# Recognition of a Tryptophan-Rich Strand and Loop by a Two-Helix Surface

## The target and its site

The target was a DUF2147 domain-containing protein from Bacteroidota, a member of a family named for a domain of unknown function.

Target sequence: MSKVIRISVIALLFTVWSQAATVVRMDEVICGRWMSEDKDLMINISKQNTEYTATIVWFDDRDETKKMEEHVDGLNPDPSLRNRKLVGINMIEKLEYAPESNTWENGVMYDAHQGRQWNSCAYINEKGELKVKTYWHLKFLGKTRTFKRI

The site combined strand residues Arg116, Trp118, Thr134, Tyr135 and Lys143 with loop residues Gln114, Trp136, His137, Leu138, Phe140, Leu141 and Gly142. It was largely hydrophobic and aromatic, with positive charge at Arg116 and Lys143.

The binder was an 85-residue minibinder that met this site with its first two helices.

Starting binder sequence: QKISPGMTSEQLEKQALASIAVFFEKNKPSEEQTDRAADLFVELFDKGPSNEQLIKLIRFLQKNEGPGPGNFERFLSLLESLIAQ

On helix 1, the binder's Leu17, Ile20, Ala21 and Phe24 lay against the target's Leu138, Phe140 and Leu141. On helix 2, Thr34, Ala38 and Phe41 met Leu141, while Val42 and Phe45 reached Trp136. Binder Asp39 and Asp46 formed salt bridges with target Lys143 and Arg116.

Structures and outcomes alike were computed, not measured: each effect reported here rests on how a structure prediction model scored the interface. Each mutant was compared with the current lead, which at first was the starting design.

## The two ends of the helix 2 contact

The first mutant carried D46N. Under this substitution, interaction with the target was predicted to be disfavoured, and the current lead stayed in place. Asp46, on helix 2, had paired with the target's Arg116. Asparagine is similar in size but uncharged, so loss of that salt bridge probably contributed. The model gave no reliable placement for the new side chain.

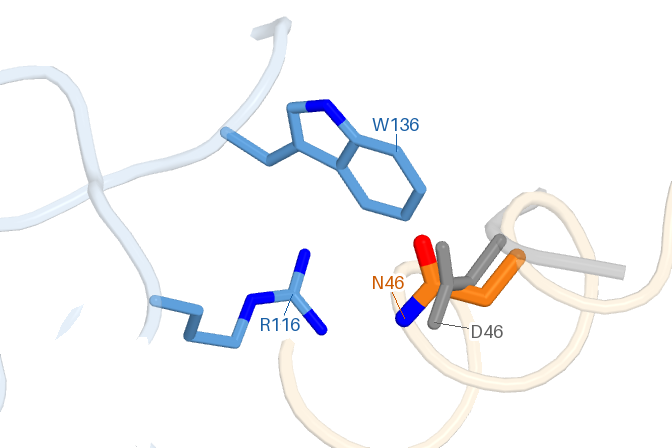
D46N laid onto the earlier design's pose beside target Arg116 and Trp136, with the old side chain gray, the new one orange and the target's residues blue. Only one of the repeated predictions is pictured each time, with dashes for its possible hydrogen bonds; only those that persist from model to model count as bonds in the text.

The next mutant carried A38R, also on helix 2. A38R was a predicted loss for binding, and the lead was unchanged. Ala38 had been a small contact against target Leu141 and Gly142. Arginine brought length and a positive charge close to the target's Lys143, and repulsion between like charges may have counted against it. Its position in the complex could not be modelled with confidence.

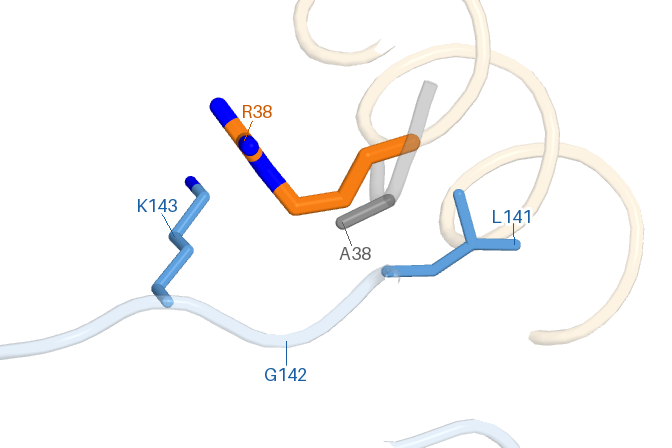
A38R with target Leu141, Gly142 and Lys143.

## Small and branched residues facing the loop

On helix 1, the mutant was A21I. Predicted affinity for the target after A21I was reduced, so the lead was retained. Ala21 had rested against the target's Phe140. Isoleucine kept the hydrophobic character but added bulk, which may not have been accommodated there. Without a dependable pose for the variant, that remains a tentative reading.

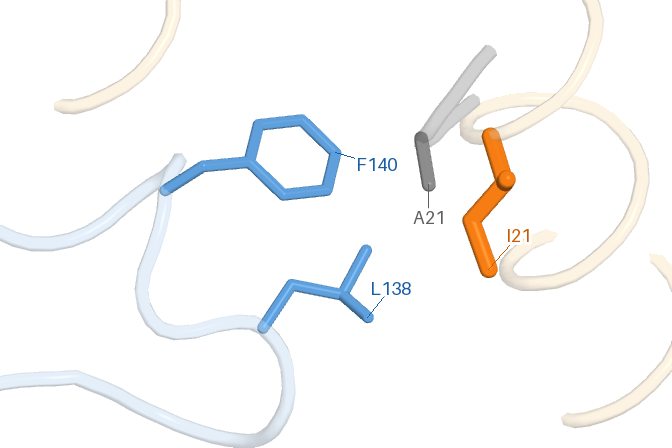
A21I with target Leu138 and Phe140.

Position 38 was then revisited with A38M. The predicted effect of A38M on binding was null, and the lead did not change. Methionine kept alanine's contacts with target Leu141 and Gly142 and added Trp118, Tyr135 and Trp136. The wider contact brought no predicted benefit. Because this long, uncharged side chain was tolerated, length alone seems unlikely to account for the result with arginine.

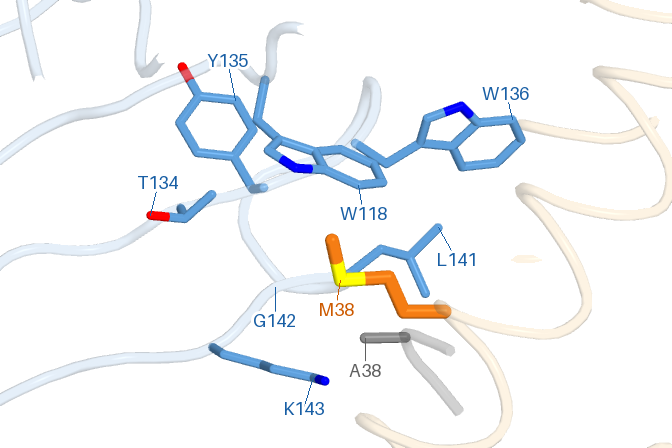
A38M with target Trp118, Thr134, Tyr135, Trp136, Leu141, Gly142 and Lys143.

A double mutant, I20L + D35L, changed one residue on each helix. The pair was expected to weaken binding, and the lead stayed as it was. Ile20 had touched target Leu138 and Phe140, while Asp35 made only marginal contact with Gly142 and Lys143. Losing a negative charge near Lys143 may have hurt, but neither new side chain was placed reliably, and the pair cannot show which substitution was responsible.

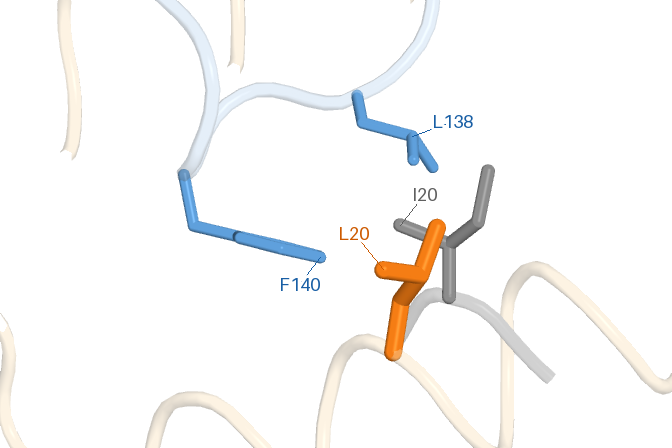
I20L, one of the paired substitutions, with target Leu138 and Phe140.

## The aromatic positions of helix 2

The next mutant carried F45I. Predicted binding to the target under F45I was improved, and it became the current lead. Phe45 had lain against target Trp136. Isoleucine touched both Trp118 and Trp136, and its backbone hydrogen-bonded to Arg116. The whole pose shifted: binder Glu13 and Leu17 gained Trp136, while Ile20 and Ala21 lost Phe140 and Thr34 lost Leu141. Binder Asp46 also came near the target's Asp111, a like charge. The smaller side chain may have allowed a closer fit around the tryptophans.

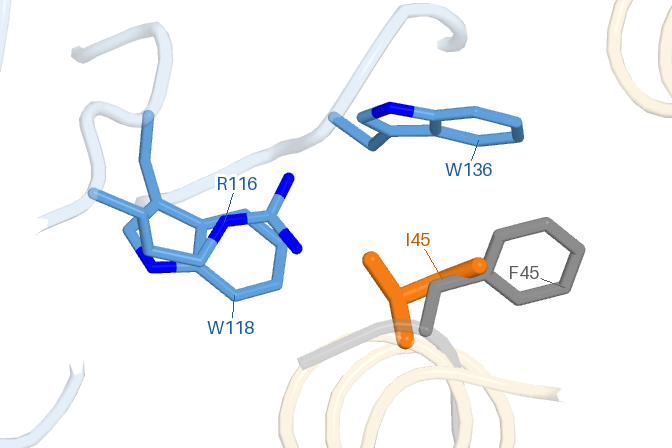
F45I in its new pose, with the old binder laid onto it, and target Arg116, Trp118 and Trp136.

One helical turn earlier, the mutant was F41L. Under F41L, interaction with the target was predicted to be strongly disfavoured, and the F45I lead was kept. Phe41 had contacted target Trp136 and Leu141. Leucine is hydrophobic but lacks the aromatic ring, so weaker contact with Trp136 is a plausible cause. The model did not settle on a trustworthy position for it.

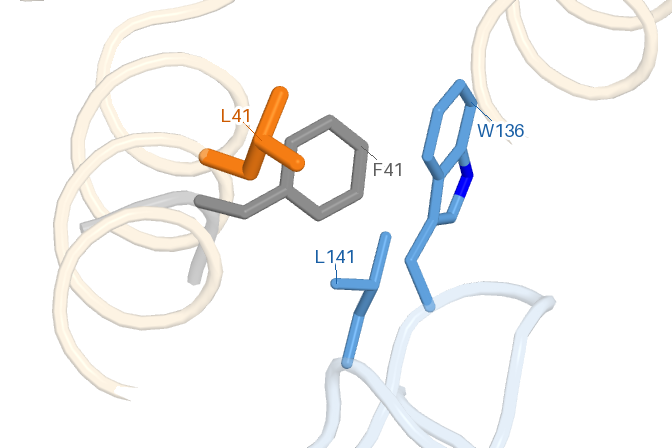
F41L with target Trp136 and Leu141.

## The centre of helix 2 and its partners

The mutant V42M changed the residue beside Phe41. V42M was predicted to be a large gain for binding and was carried forward with F45I. Val42 had met target Trp118, Gly142 and Lys143. Methionine gave up Gly142 but reached Thr134 and Tyr135, probably because it is longer. Elsewhere, binder Asp39 formed a salt bridge with Lys143, and Asp46 formed one with Arg116 and no longer sat near Asp111.

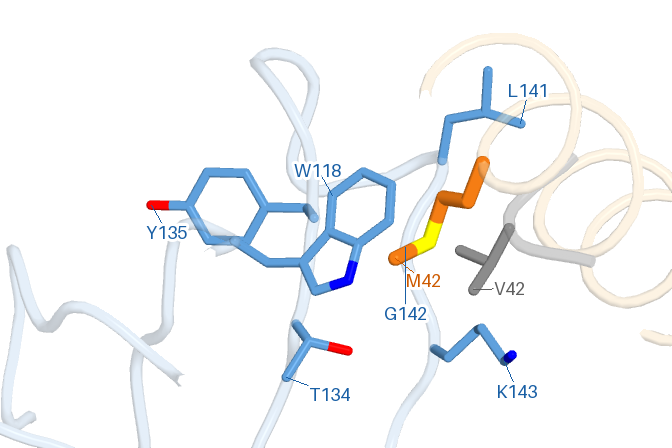
V42M with target Trp118, Thr134, Tyr135, Leu141, Gly142 and Lys143.

The following mutant joined L17A on helix 1 to A38N on helix 2. Predicted affinity after L17A + A38N was greatly reduced, and the lead was not replaced. Leu17 had covered target Trp136, His137 and Leu138; alanine kept only His137. Asn38 still touched Leu141, and its side chain hydrogen-bonded to the backbone of Gly142. Binder Ala21 gained Leu138, but Asp46 lost its salt bridge with Arg116 and its contact with Trp118. Lost hydrophobic surface at position 17 may have mattered, though the pair does not separate the two effects.

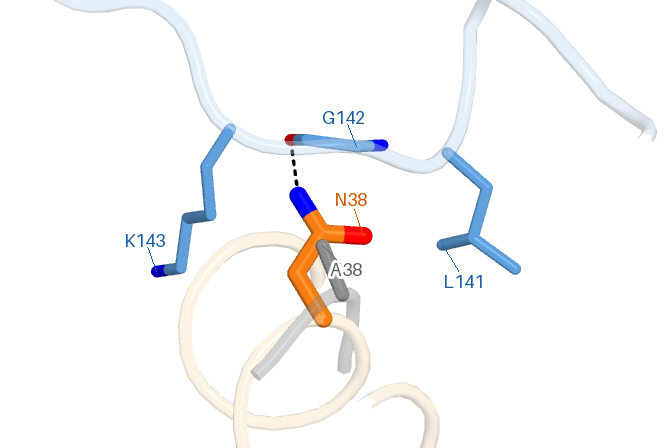
A38N, one of the paired substitutions, with target Leu141, Gly142 and Lys143.

## The charged edge of helix 2

Another double mutant, D39E + D46N, altered both acidic partners. Its predicted effect on binding was favorable, and both substitutions joined the lead. Glu39 now made only slight contact with target Lys143, without the salt bridge Asp39 had formed. Asn46 also lost a salt bridge, to Arg116, yet kept its contacts with Gln114, Arg116 and Trp118. The listed contacts do not explain the gain, nor can it be assigned to either substitution. D46N had been tested alone only in the starting design, before its neighbours changed.

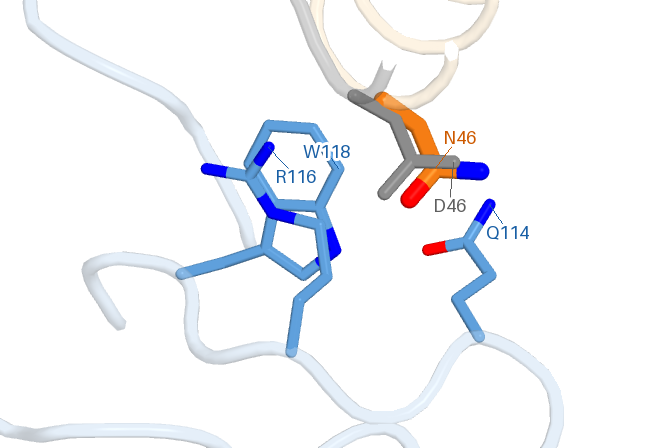
D46N, one of the paired substitutions, with target Gln114, Arg116 and Trp118.

## The core of helix 2

The next mutant was A37L. It was expected to weaken binding substantially, and the lead held. Both alanine and leucine at position 37 only grazed target Leu141. The visible changes lay elsewhere: binder Ile20 lost Leu138 and Met42 lost Gly142. The added bulk may have disturbed how the helices sat on the target.

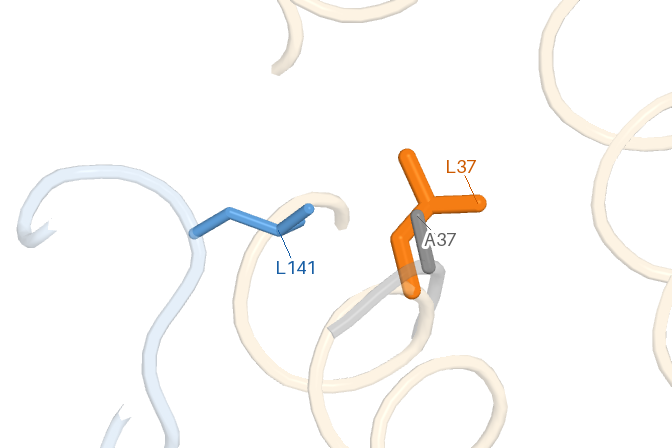
A37L with target Leu141.

Position 42 was tested again with M42T. Predicted binding under M42T was severely impaired, and the lead was unaltered. Met42 had spanned target Trp118, Thr134, Tyr135, Gly142 and Lys143; threonine held only Trp118 and Lys143. Binder Ala38 also lost Gly142. The shorter, more polar side chain probably left much of this surface uncovered.

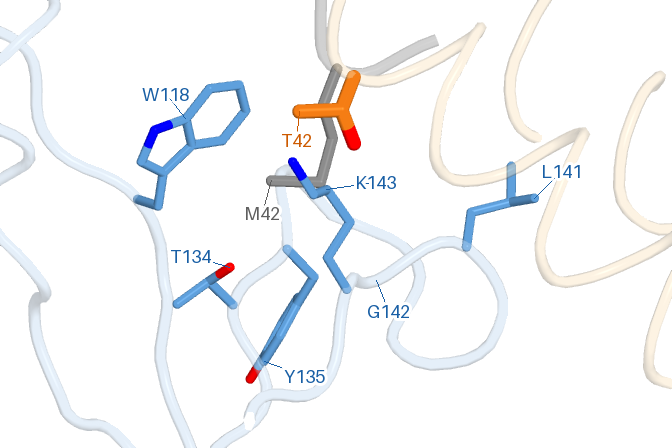
M42T with target Trp118, Thr134, Tyr135, Leu141, Gly142 and Lys143.

The same position then carried M42N. Under M42N, interaction with the target was predicted to be strongly disfavoured, so methionine was retained. Asparagine is shorter than methionine and polar, a probable mismatch for the broad contact with Trp118 and Tyr135. Its own contacts could not be modelled securely.

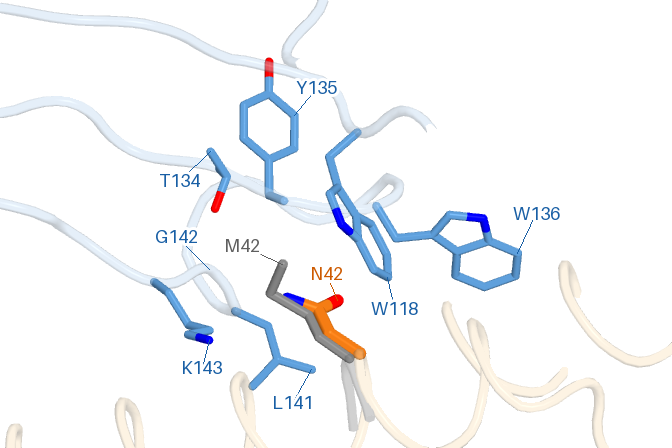
M42N laid onto the earlier design's pose, with target Trp118, Thr134, Tyr135, Trp136, Leu141, Gly142 and Lys143.

At the neighbouring position, the mutant was F41W. F41W was a predicted loss for binding, and the lead kept its phenylalanine. Tryptophan preserved contact with target Leu141 but lost Trp136, which binder Glu13 and Leu17 also ceased to touch. An aromatic ring alone was evidently not enough in the model; the larger one may have fitted poorly.

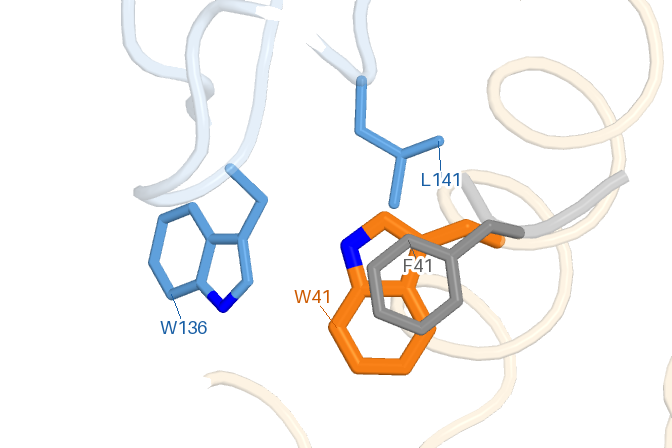
F41W with target Trp136 and Leu141.

## The helix 1 contact line

On helix 1, the next mutant carried I20N. Predicted affinity for the target after I20N was greatly reduced, and the lead stood. Ile20 had contacted target Leu138. Asparagine put a polar group where a hydrophobic one had met leucine, a likely reason for the loss, although the new side chain had no reliable modelled position.

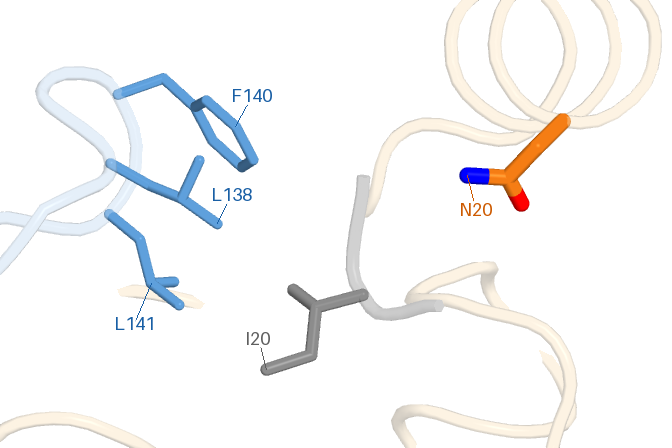
I20N laid onto the earlier design's pose, with target Leu138, Phe140 and Leu141.

L17A was next examined by itself. Its predicted effect on binding was unfavorable, and leucine was kept. Alanine still touched target Trp136, His137 and Leu138, but it offers less hydrophobic surface, which may account for the loss. Binder Met42 also lost its contact with Tyr135.

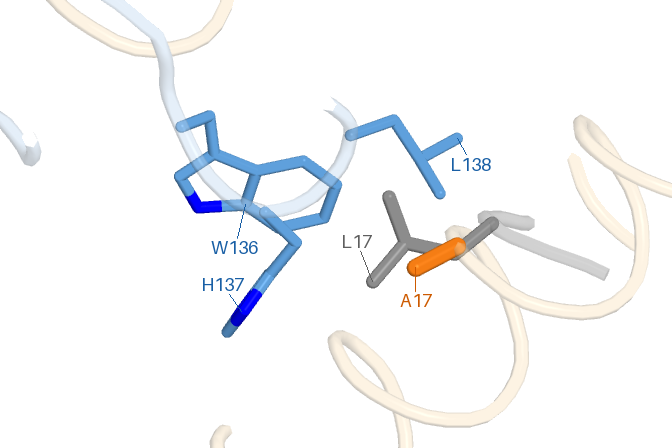
L17A with target Trp136, His137 and Leu138.

The last mutant carried E13L, near the start of the helix 1 contact. E13L was expected to weaken binding markedly, and the lead remained in place. Both glutamate and leucine touched target Trp136. Binder Ala21 gained Phe140 and Ala38 gained Lys143, but Ile20 lost Leu138, Met42 lost Gly142, and Ile45 lost its backbone hydrogen bond to Arg116. Those losses accompany the result without showing why leucine caused them.

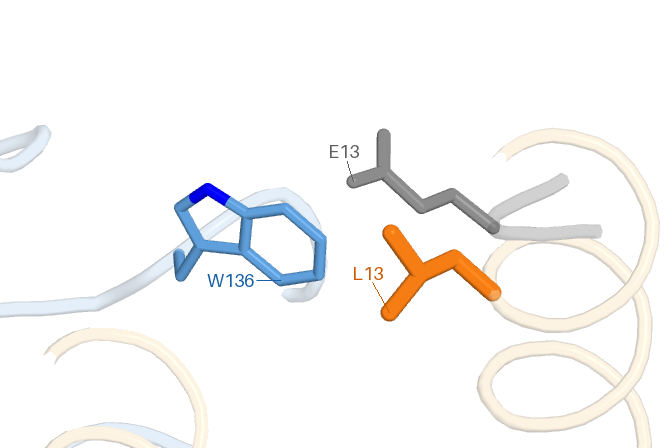
E13L with target Trp136.

## The assembled interface

The final lead carried D39E + V42M + F45I + D46N and was predicted to bind far better than the starting design.

Final binder sequence: QKISPGMTSEQLEKQALASIAVFFEKNKPSEEQTDRAAELFMELINKGPSNEQLIKLIRFLQKNEGPGPGNFERFLSLLESLIAQ

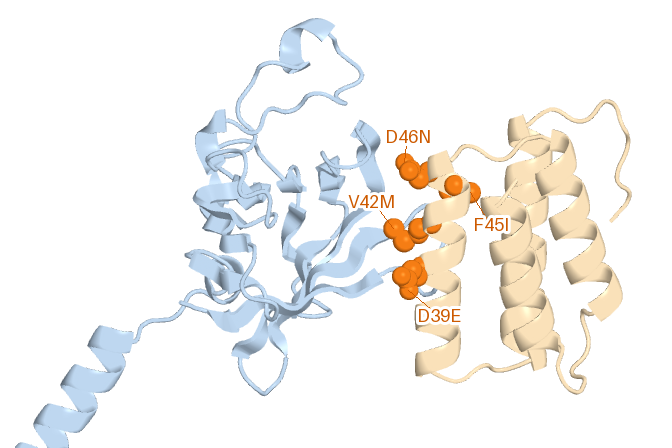
The whole final complex, with the target pale blue, the binder pale orange and the side chains that differ from the start shown as orange spheres.

## What this target wants from a binder

The predictions favored a hydrophobic helix 2 surface against the target's tryptophans and neighbouring strand. Position 42 called for a long, flexible, nonpolar side chain: methionine outperformed valine, threonine and asparagine. Position 41 favored phenylalanine over both leucine and tryptophan, and position 45 favored isoleucine over phenylalanine.

On helix 1, position 17 favored leucine's fuller hydrophobic surface over alanine. Position 20 favored isoleucine over polar asparagine; the verdict on leucine is clouded by the accompanying D35L. Glutamate was preferred to leucine at position 13, although the contacts did not explain why. Phe24, never varied, also contributed contacts with Phe140 and Leu141.

Small residues suited positions 21 and 37, where the larger hydrophobic side chains tried were unfavorable. Position 38 tolerated methionine but not arginine, so added positive charge near Lys143 is best avoided; asparagine there was tested only alongside L17A.

The acidic edge needs more caution. D46N was unfavorable alone in the starting design but part of a favorable pair with D39E later. The predictions therefore do not support a fixed rule that salt bridges to Arg116 and Lys143 must be kept, or that they should be removed. They favor securing the hydrophobic contacts first, then testing charge changes within that finished setting.